# Side-chain swaps in a minibinder against a Clostridium coiled coil domain-containing protein

The target is a coiled coil domain-containing protein from Clostridium.

Target sequence: MEKRDMYLEKINAQIDQYNAKLAVMRGKSKEVHADMKLEYLNQVEKLESKRDDLKEKYEQLRKSSESSWKDIKEGTENAWNDLKESFDKVTMHFK

Starting binder sequence: SNNDKKIEKEIQKLRKEKKKARQKIRQTIKKAKPGDEEALAKVAGLRKKVEALRMEIDKLNKQL

The two are predicted to dock like this:
Amino acid sequence: MEKRDMYLEKINAQIDQYNAKLAVMRGKSKEVHADMKLEYLNQVEKLESKRDDLKEKYEQLRKSSESSWKDIKEGTENAWNDLKESFDKVTMHFK
Amino acid sequence: SNNDKKIEKEIQKLRKEKKKARQKIRQTIKKAKPGDEEALAKVAGLRKKVEALRMEIDKLNKQL
């Protein structure tokens, strides 16, 4: 119970951090050259979809029992890593 | 509970609508030309729809 709650809090904090990072990316669309705006927004949309995937894993964890939550943990870690890697790639590309 | 099942059903319905709106965003971008202002406006409207659906799903999840 205590370990599950700590993990939930950690994942929720990560979601909040990426929400803030994505808001910054959305604001930067004004600075993107007109020819690249749609491709930039396409990449932002893909990242927002991955953030939503992590959020859905978070909701599964929150509804899980103490005996079952670790079965969901691996999928949650995979969604988190996928978001992180994709975010880093997009920000490198549009520097 | 029966109320929880109704909320879960509504969440799944909204997730399907969100997925559909996202698919439209991708299709709009794929067909657009660089600097396409009409496509940009359509994507902006669809992104607003996706955000509204996300917020409603979040609200419903808090009831569970």

All structures and outcomes described here are computed predictions, untested by experiment.

## 1. K18R, R22Q, I25N and R54Q

Applied to the starting design, the initial template, K18R, R22Q, I25N and R54Q are expected to reduce affinity greatly. In binder helix 1, Arg18 adds a salt bridge to target Glu56, but Gln22 cannot keep those to Glu45 and Asp52. In helix 2, Gln54 gives up another to Asp52. Losing positive charge opposite this acidic patch is a plausible cause.

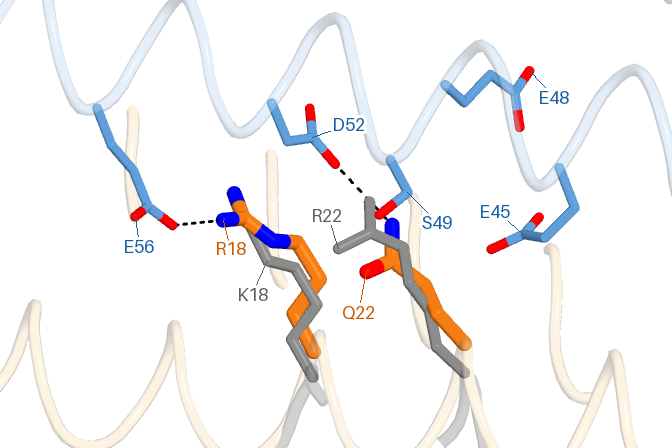
R22Q and K18R near target Glu45, Asp52 and Glu56, with old side chains gray, new ones orange and target residues blue. Each close-up shows one of several predicted models, with close polar atoms joined by dashes; the text follows the consensus of the predictions, so the two can differ.

## 2. L40Q, R54Y, D58R and L64M

With L40Q, R54Y, D58R and L64M, predicted affinity decreases sharply. Binder Tyr54 replaces the salt bridge to target Asp52 with a hydrogen bond to Asn19 and contact with Arg51. Elsewhere in helix 2, Gln40 loses target Lys37 and Val43 loses target Leu38, so poorer nonpolar packing may contribute.

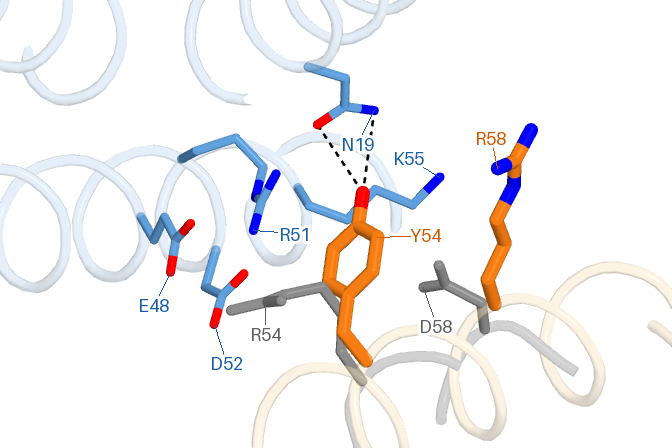
R54Y and D58R with target Asn19, Arg51, Asp52 and Lys55.

## 3. I25K

The single swap I25K is predicted to be deleterious. Like the isoleucine before it, Lys25 in binder helix 1 rests against target Glu45, but it forms no salt bridge. An unpaired charge may be costly to shield from water here, although the contacts give no clear explanation.

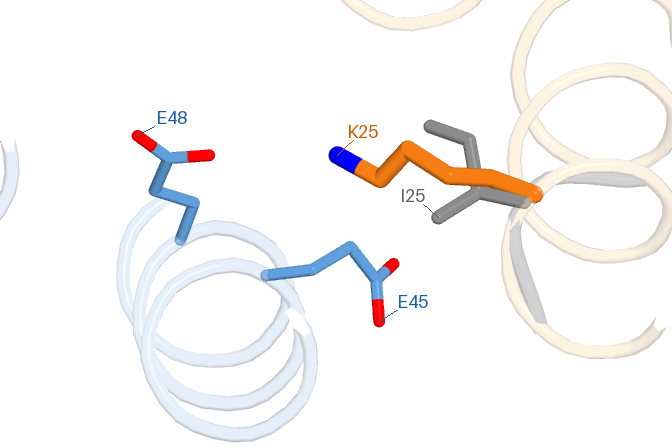
I25K beside target Glu45 and Glu48.

## 4. K18L, I29T, L40I and R54F

The candidate carrying K18L, I29T, L40I and R54F is predicted to bind more weakly. Binder Thr29 and Ile40 keep their predecessors' partners, and Phe54 lies against target Arg51, Asp52 and Lys55. However, positions 18 and 54 both surrender salt bridges to Asp52, a loss the added packing may not repay.

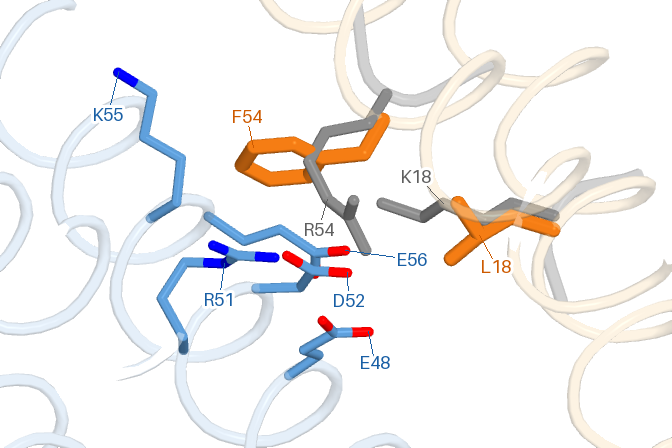
R54F and K18L with target Arg51, Asp52 and Lys55.

## 5. E8Y

E8Y is predicted to be neutral, and the template is kept. Glu8 in binder helix 1 pairs with target Lys63, whereas tyrosine finds no lasting partner. This salt bridge at the edge of the interface therefore appears dispensable.

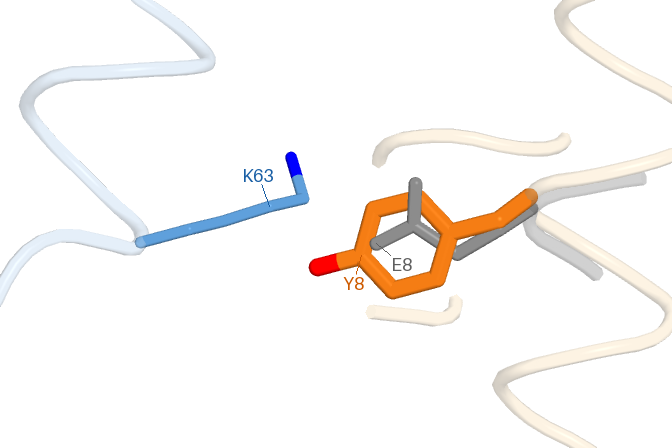
E8Y beside target Lys63.

## 6. E8R, R22H, I25L and A39G

Together, E8R, R22H, I25L and A39G are predicted to be strongly deleterious. Binder His22 hydrogen-bonds to target Glu45 but, being shorter and mostly uncharged, lacks arginine's salt bridges to Glu45 and Asp52. Binder Arg8 and Arg26 also sit near the like charges of target Lys63 and Lys46, and Gly39 may loosen helix 2. Any of these could contribute.

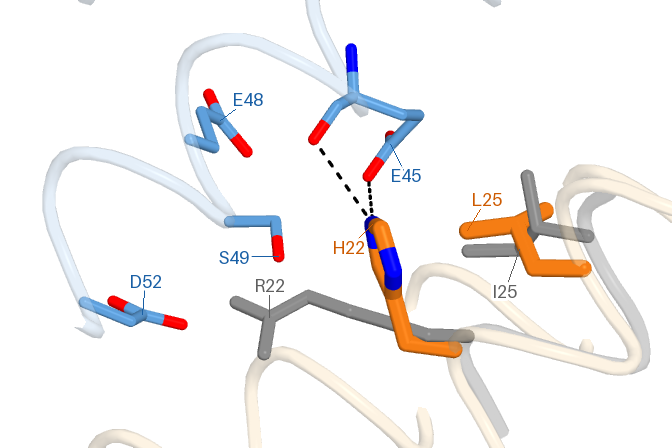
R22H and I25L with target Glu45, Ser49 and Asp52.

## 7. R15E, I29M, P34M and R47P

R15E, I29M, P34M and R47P make the candidate much less likely to bind, by the model. It cannot be placed reliably on the target, so its contacts are unknown. The swaps remove binder arginines that paired with target Glu56, Glu45 and Glu48, and proline, lacking a backbone amide hydrogen, may disrupt helix 2.

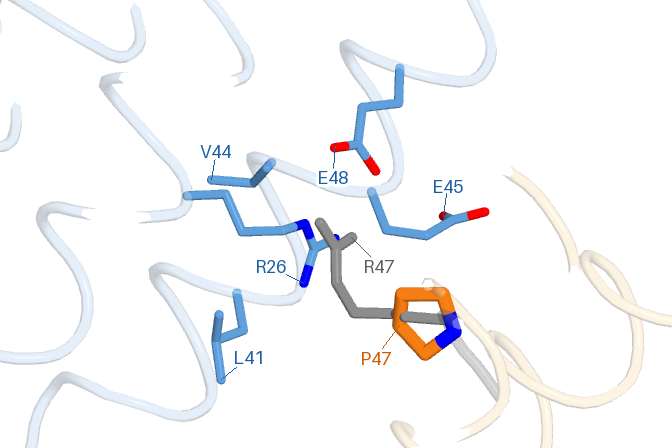
R47P with target Arg26, Glu45 and Glu48.

## 8. I29Y

I29Y is expected to enhance affinity, and this candidate becomes the template. Ile29 in binder helix 1 touches target Leu38 and Asn42, while the larger tyrosine also reaches Leu41 and Glu45. This broader coverage apparently outweighs the accompanying losses: binder Leu40 and Val43 no longer meet target Leu38, and binder Arg15 loses its salt bridge to Glu56.

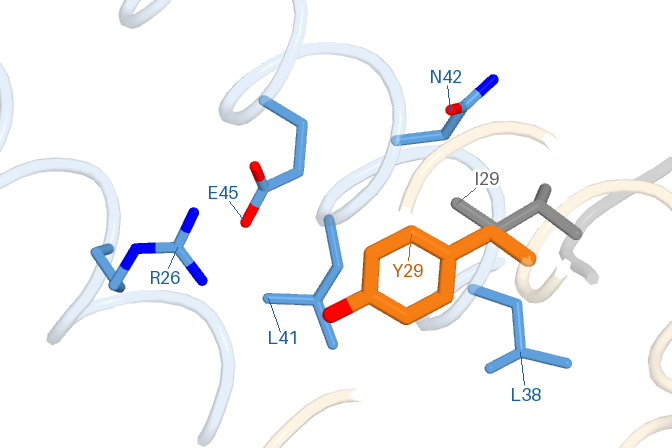
I29Y with target Leu38, Leu41, Asn42 and Glu45.

## 9. R22A, Y29Q, A32R and R54H

Predicted affinity decreases steeply when R22A, Y29Q, A32R and R54H enter the new template. No dependable binding geometry emerges. Ala22 cannot reproduce the binder's salt bridges to target Glu45, Glu48 and Asp52, but the aromatic ring at 29 and the arginine at 54 disappear too, so the cause is unresolved.

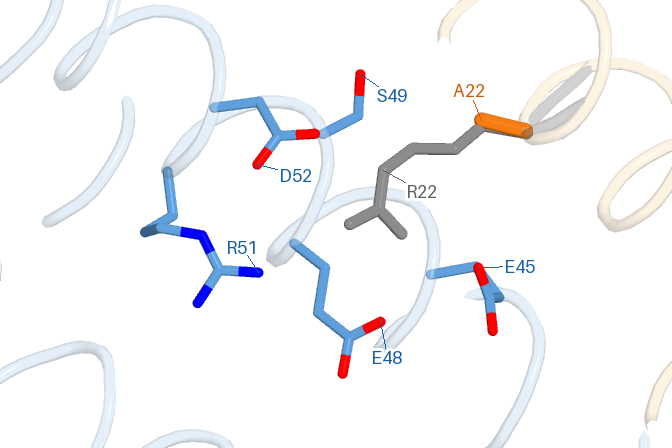
R22A overlaid on the earlier design's pose, with target Glu45, Glu48 and Asp52.

## 10. K18R, Y29I, R47H and D58N

With K18R, Y29I, R47H and D58N, the candidate is predicted to bind more tightly and becomes the template. Binder Arg18 bridges both target Asp52 and Glu56, where lysine reached only Asp52. In helix 2, His47 gives up salt bridges to target Glu45 and Glu48 but replaces a like-charge approach to target Arg26 with a hydrogen bond. Binder Ile29 returns to its smaller footprint, and Asn58 only grazes target Lys55. Better charge matching may explain the gain, though no swap is isolated.

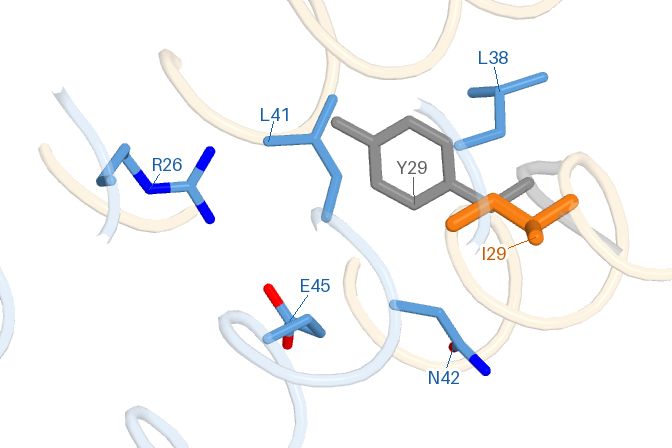
Y29I with target Leu38, Leu41, Asn42 and Glu45.

## 11. N61Y

N61Y leaves predicted affinity essentially unchanged and is not retained. Near the end of binder helix 2, tyrosine exchanges a hydrogen bond to target Lys63 for one to Glu56, while preserving contact with Glu59 and the backbone hydrogen bond to Arg62. The exchange appears roughly even.

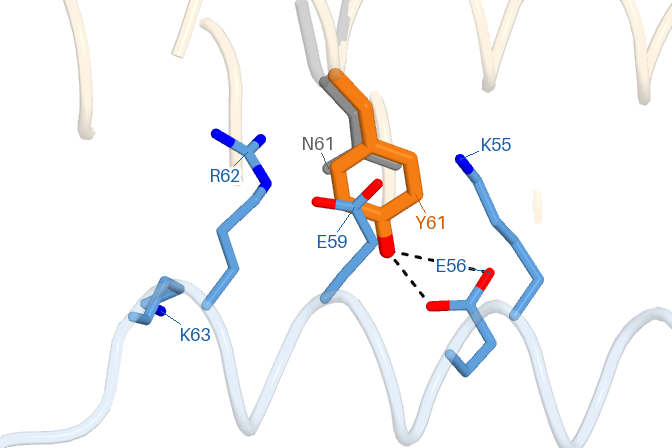
N61Y with target Glu56, Glu59, Arg62 and Lys63.

## 12. L64Q

L64Q is predicted to be neutral, so the template stands. The binder's terminal residue still lies against target Lys63 and now hydrogen-bonds to it. Such a bond probably adds little at a chain end, where water competes for both partners.

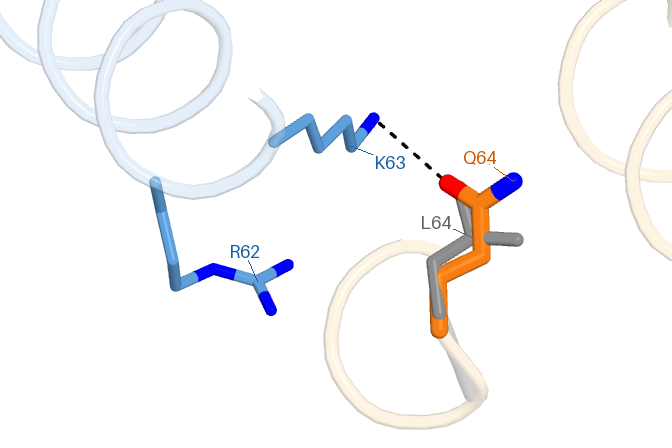
L64Q beside target Arg62 and Lys63.

## 13. R18H, R26K, L40I and L64A

R18H, R26K, L40I and L64A are expected to reduce affinity. Binder His18 offers a hydrogen bond to target Asp52 in place of salt bridges to Asp52 and Glu56, which may be the main cost. Among the other binder residues, Ile40 keeps leucine's partners, Lys26 loses only marginal contacts and Ala64 scarcely reaches target Lys63.

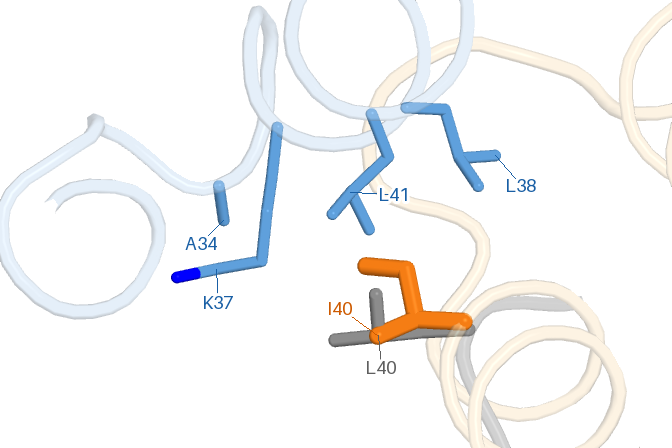
L40I with target Lys37, Leu38 and Leu41.

## 14. R26T, I29F, L40V and H47D

The candidate with R26T, I29F, L40V and H47D is predicted to bind much more weakly. Binder Phe29 gains target Leu41, and Asp47 forms a salt bridge with target Arg26, both seemingly favorable. The shorter Val40, however, nearly loses target Lys37 and Leu38. That gap may matter, but the contacts do not readily explain so large a drop.

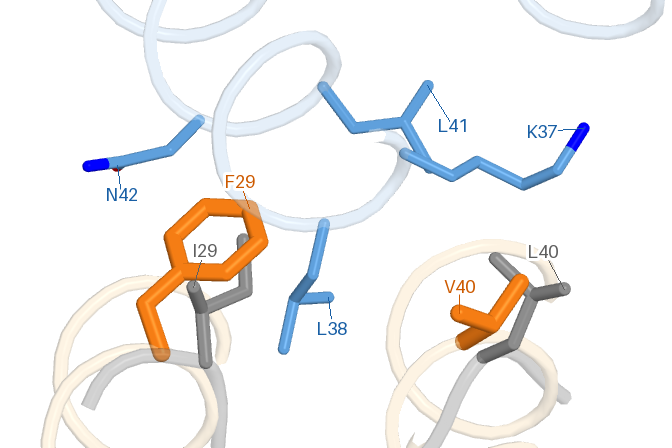
I29F and L40V with target Lys37, Leu38, Leu41 and Asn42.

## 15. G35L

Predicted affinity holds steady with G35L, which is not carried forward. In the binder's connecting loop, leucine meets target Ala34 and Asp35, which glycine only brushed. Neighboring binder Pro34 loses its own contact with Asp35, perhaps cancelling the gain.

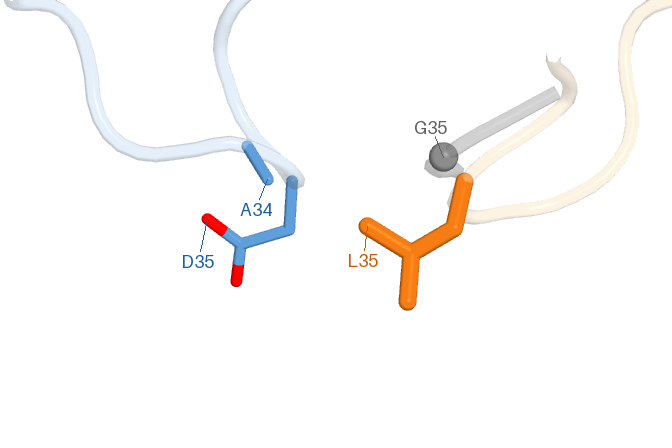
G35L beside target Ala34 and Asp35.

## 16. R15H, R18Q, R22M and G35Q

R15H, R18Q, R22M and G35Q are predicted to be highly deleterious. Binder helix 1 loses its salt bridges to target Glu45, Asp52 and Glu56. Binder Gln18 still hydrogen-bonds to Asp52, Met22 touches target Ser49 and binder Arg54 regains a salt bridge to Asp52, but these seem poor substitutes for the row of arginines.

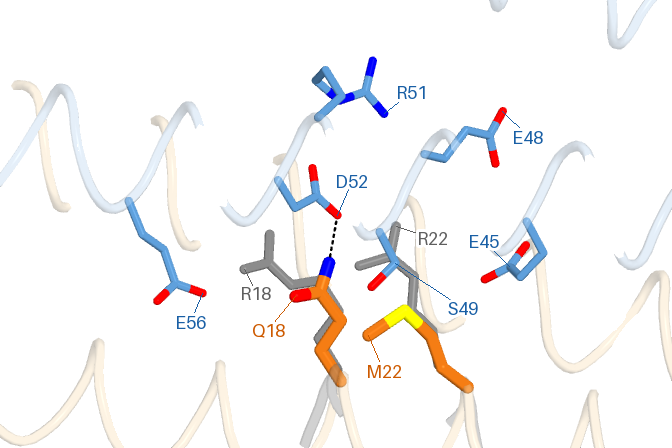
R22M and R18Q with target Glu45, Ser49, Asp52 and Glu56.

## 17. E8D, I25H, I29Y and N61K

After E8D, I25H, I29Y and N61K, the candidate is far less likely to bind, by the model. Its placement is too uncertain to assign contacts. I29Y alone was favorable in an earlier template, so suspicion falls on the other swaps or the changed context. Binder His25 replaces a nonpolar side chain, and Lys61 could bring positive charge near target Arg62 and Lys63.

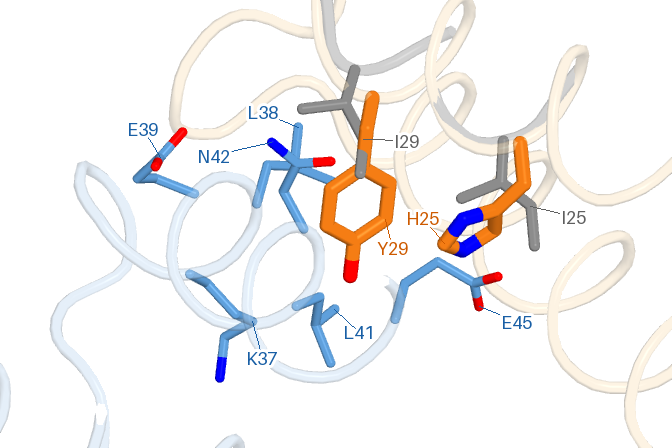
I29Y and I25H overlaid on the earlier design's pose, with target Leu38, Asn42 and Glu45.

## The resulting design and what the target favors

Candidate 10 is the best overall. It differs from the start by K18R, R47H and D58N, is predicted to bind more tightly, and has a confidently modelled interface.

Final binder sequence: SNNDKKIEKEIQKLRKERKKARQKIRQTIKKAKPGDEEALAKVAGLHKKVEALRMEINKLNKQL

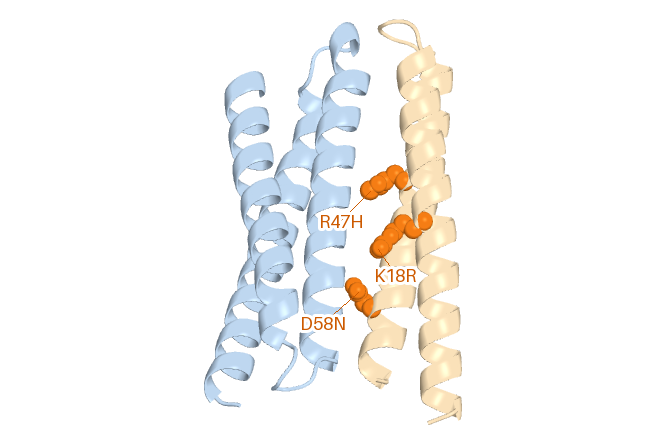
The final complex, with the target pale blue, the binder pale orange and side chains that differ from the start as orange spheres.

The predictions favor long, positively charged side chains along binder helix 1, with Arg15, Arg18 and Arg22 facing target Glu45, Asp52 and Glu56. Every candidate lacking Arg22 suffers a large predicted loss, although each carries other swaps. At binder position 47, beside target Arg26, the best design has a mostly neutral, hydrogen-bonding histidine.

Nonpolar contacts complete the site: binder Ile25 against target Glu45, Ile29 against Leu38 and Asn42, and Leu40 against Lys37 and Leu38. Tyrosine at 29 improves on isoleucine in the starting design but is untested alone in the final one. Binder positions 8, 35, 61 and 64 each tolerate a single swap without predicted benefit.

The predictions argue against lysine at binder position 25. Less directly, because these changes come in groups, they also disfavor removing the helix 1 arginines, making position 40 smaller or polar, and placing proline or glycine within helix 2.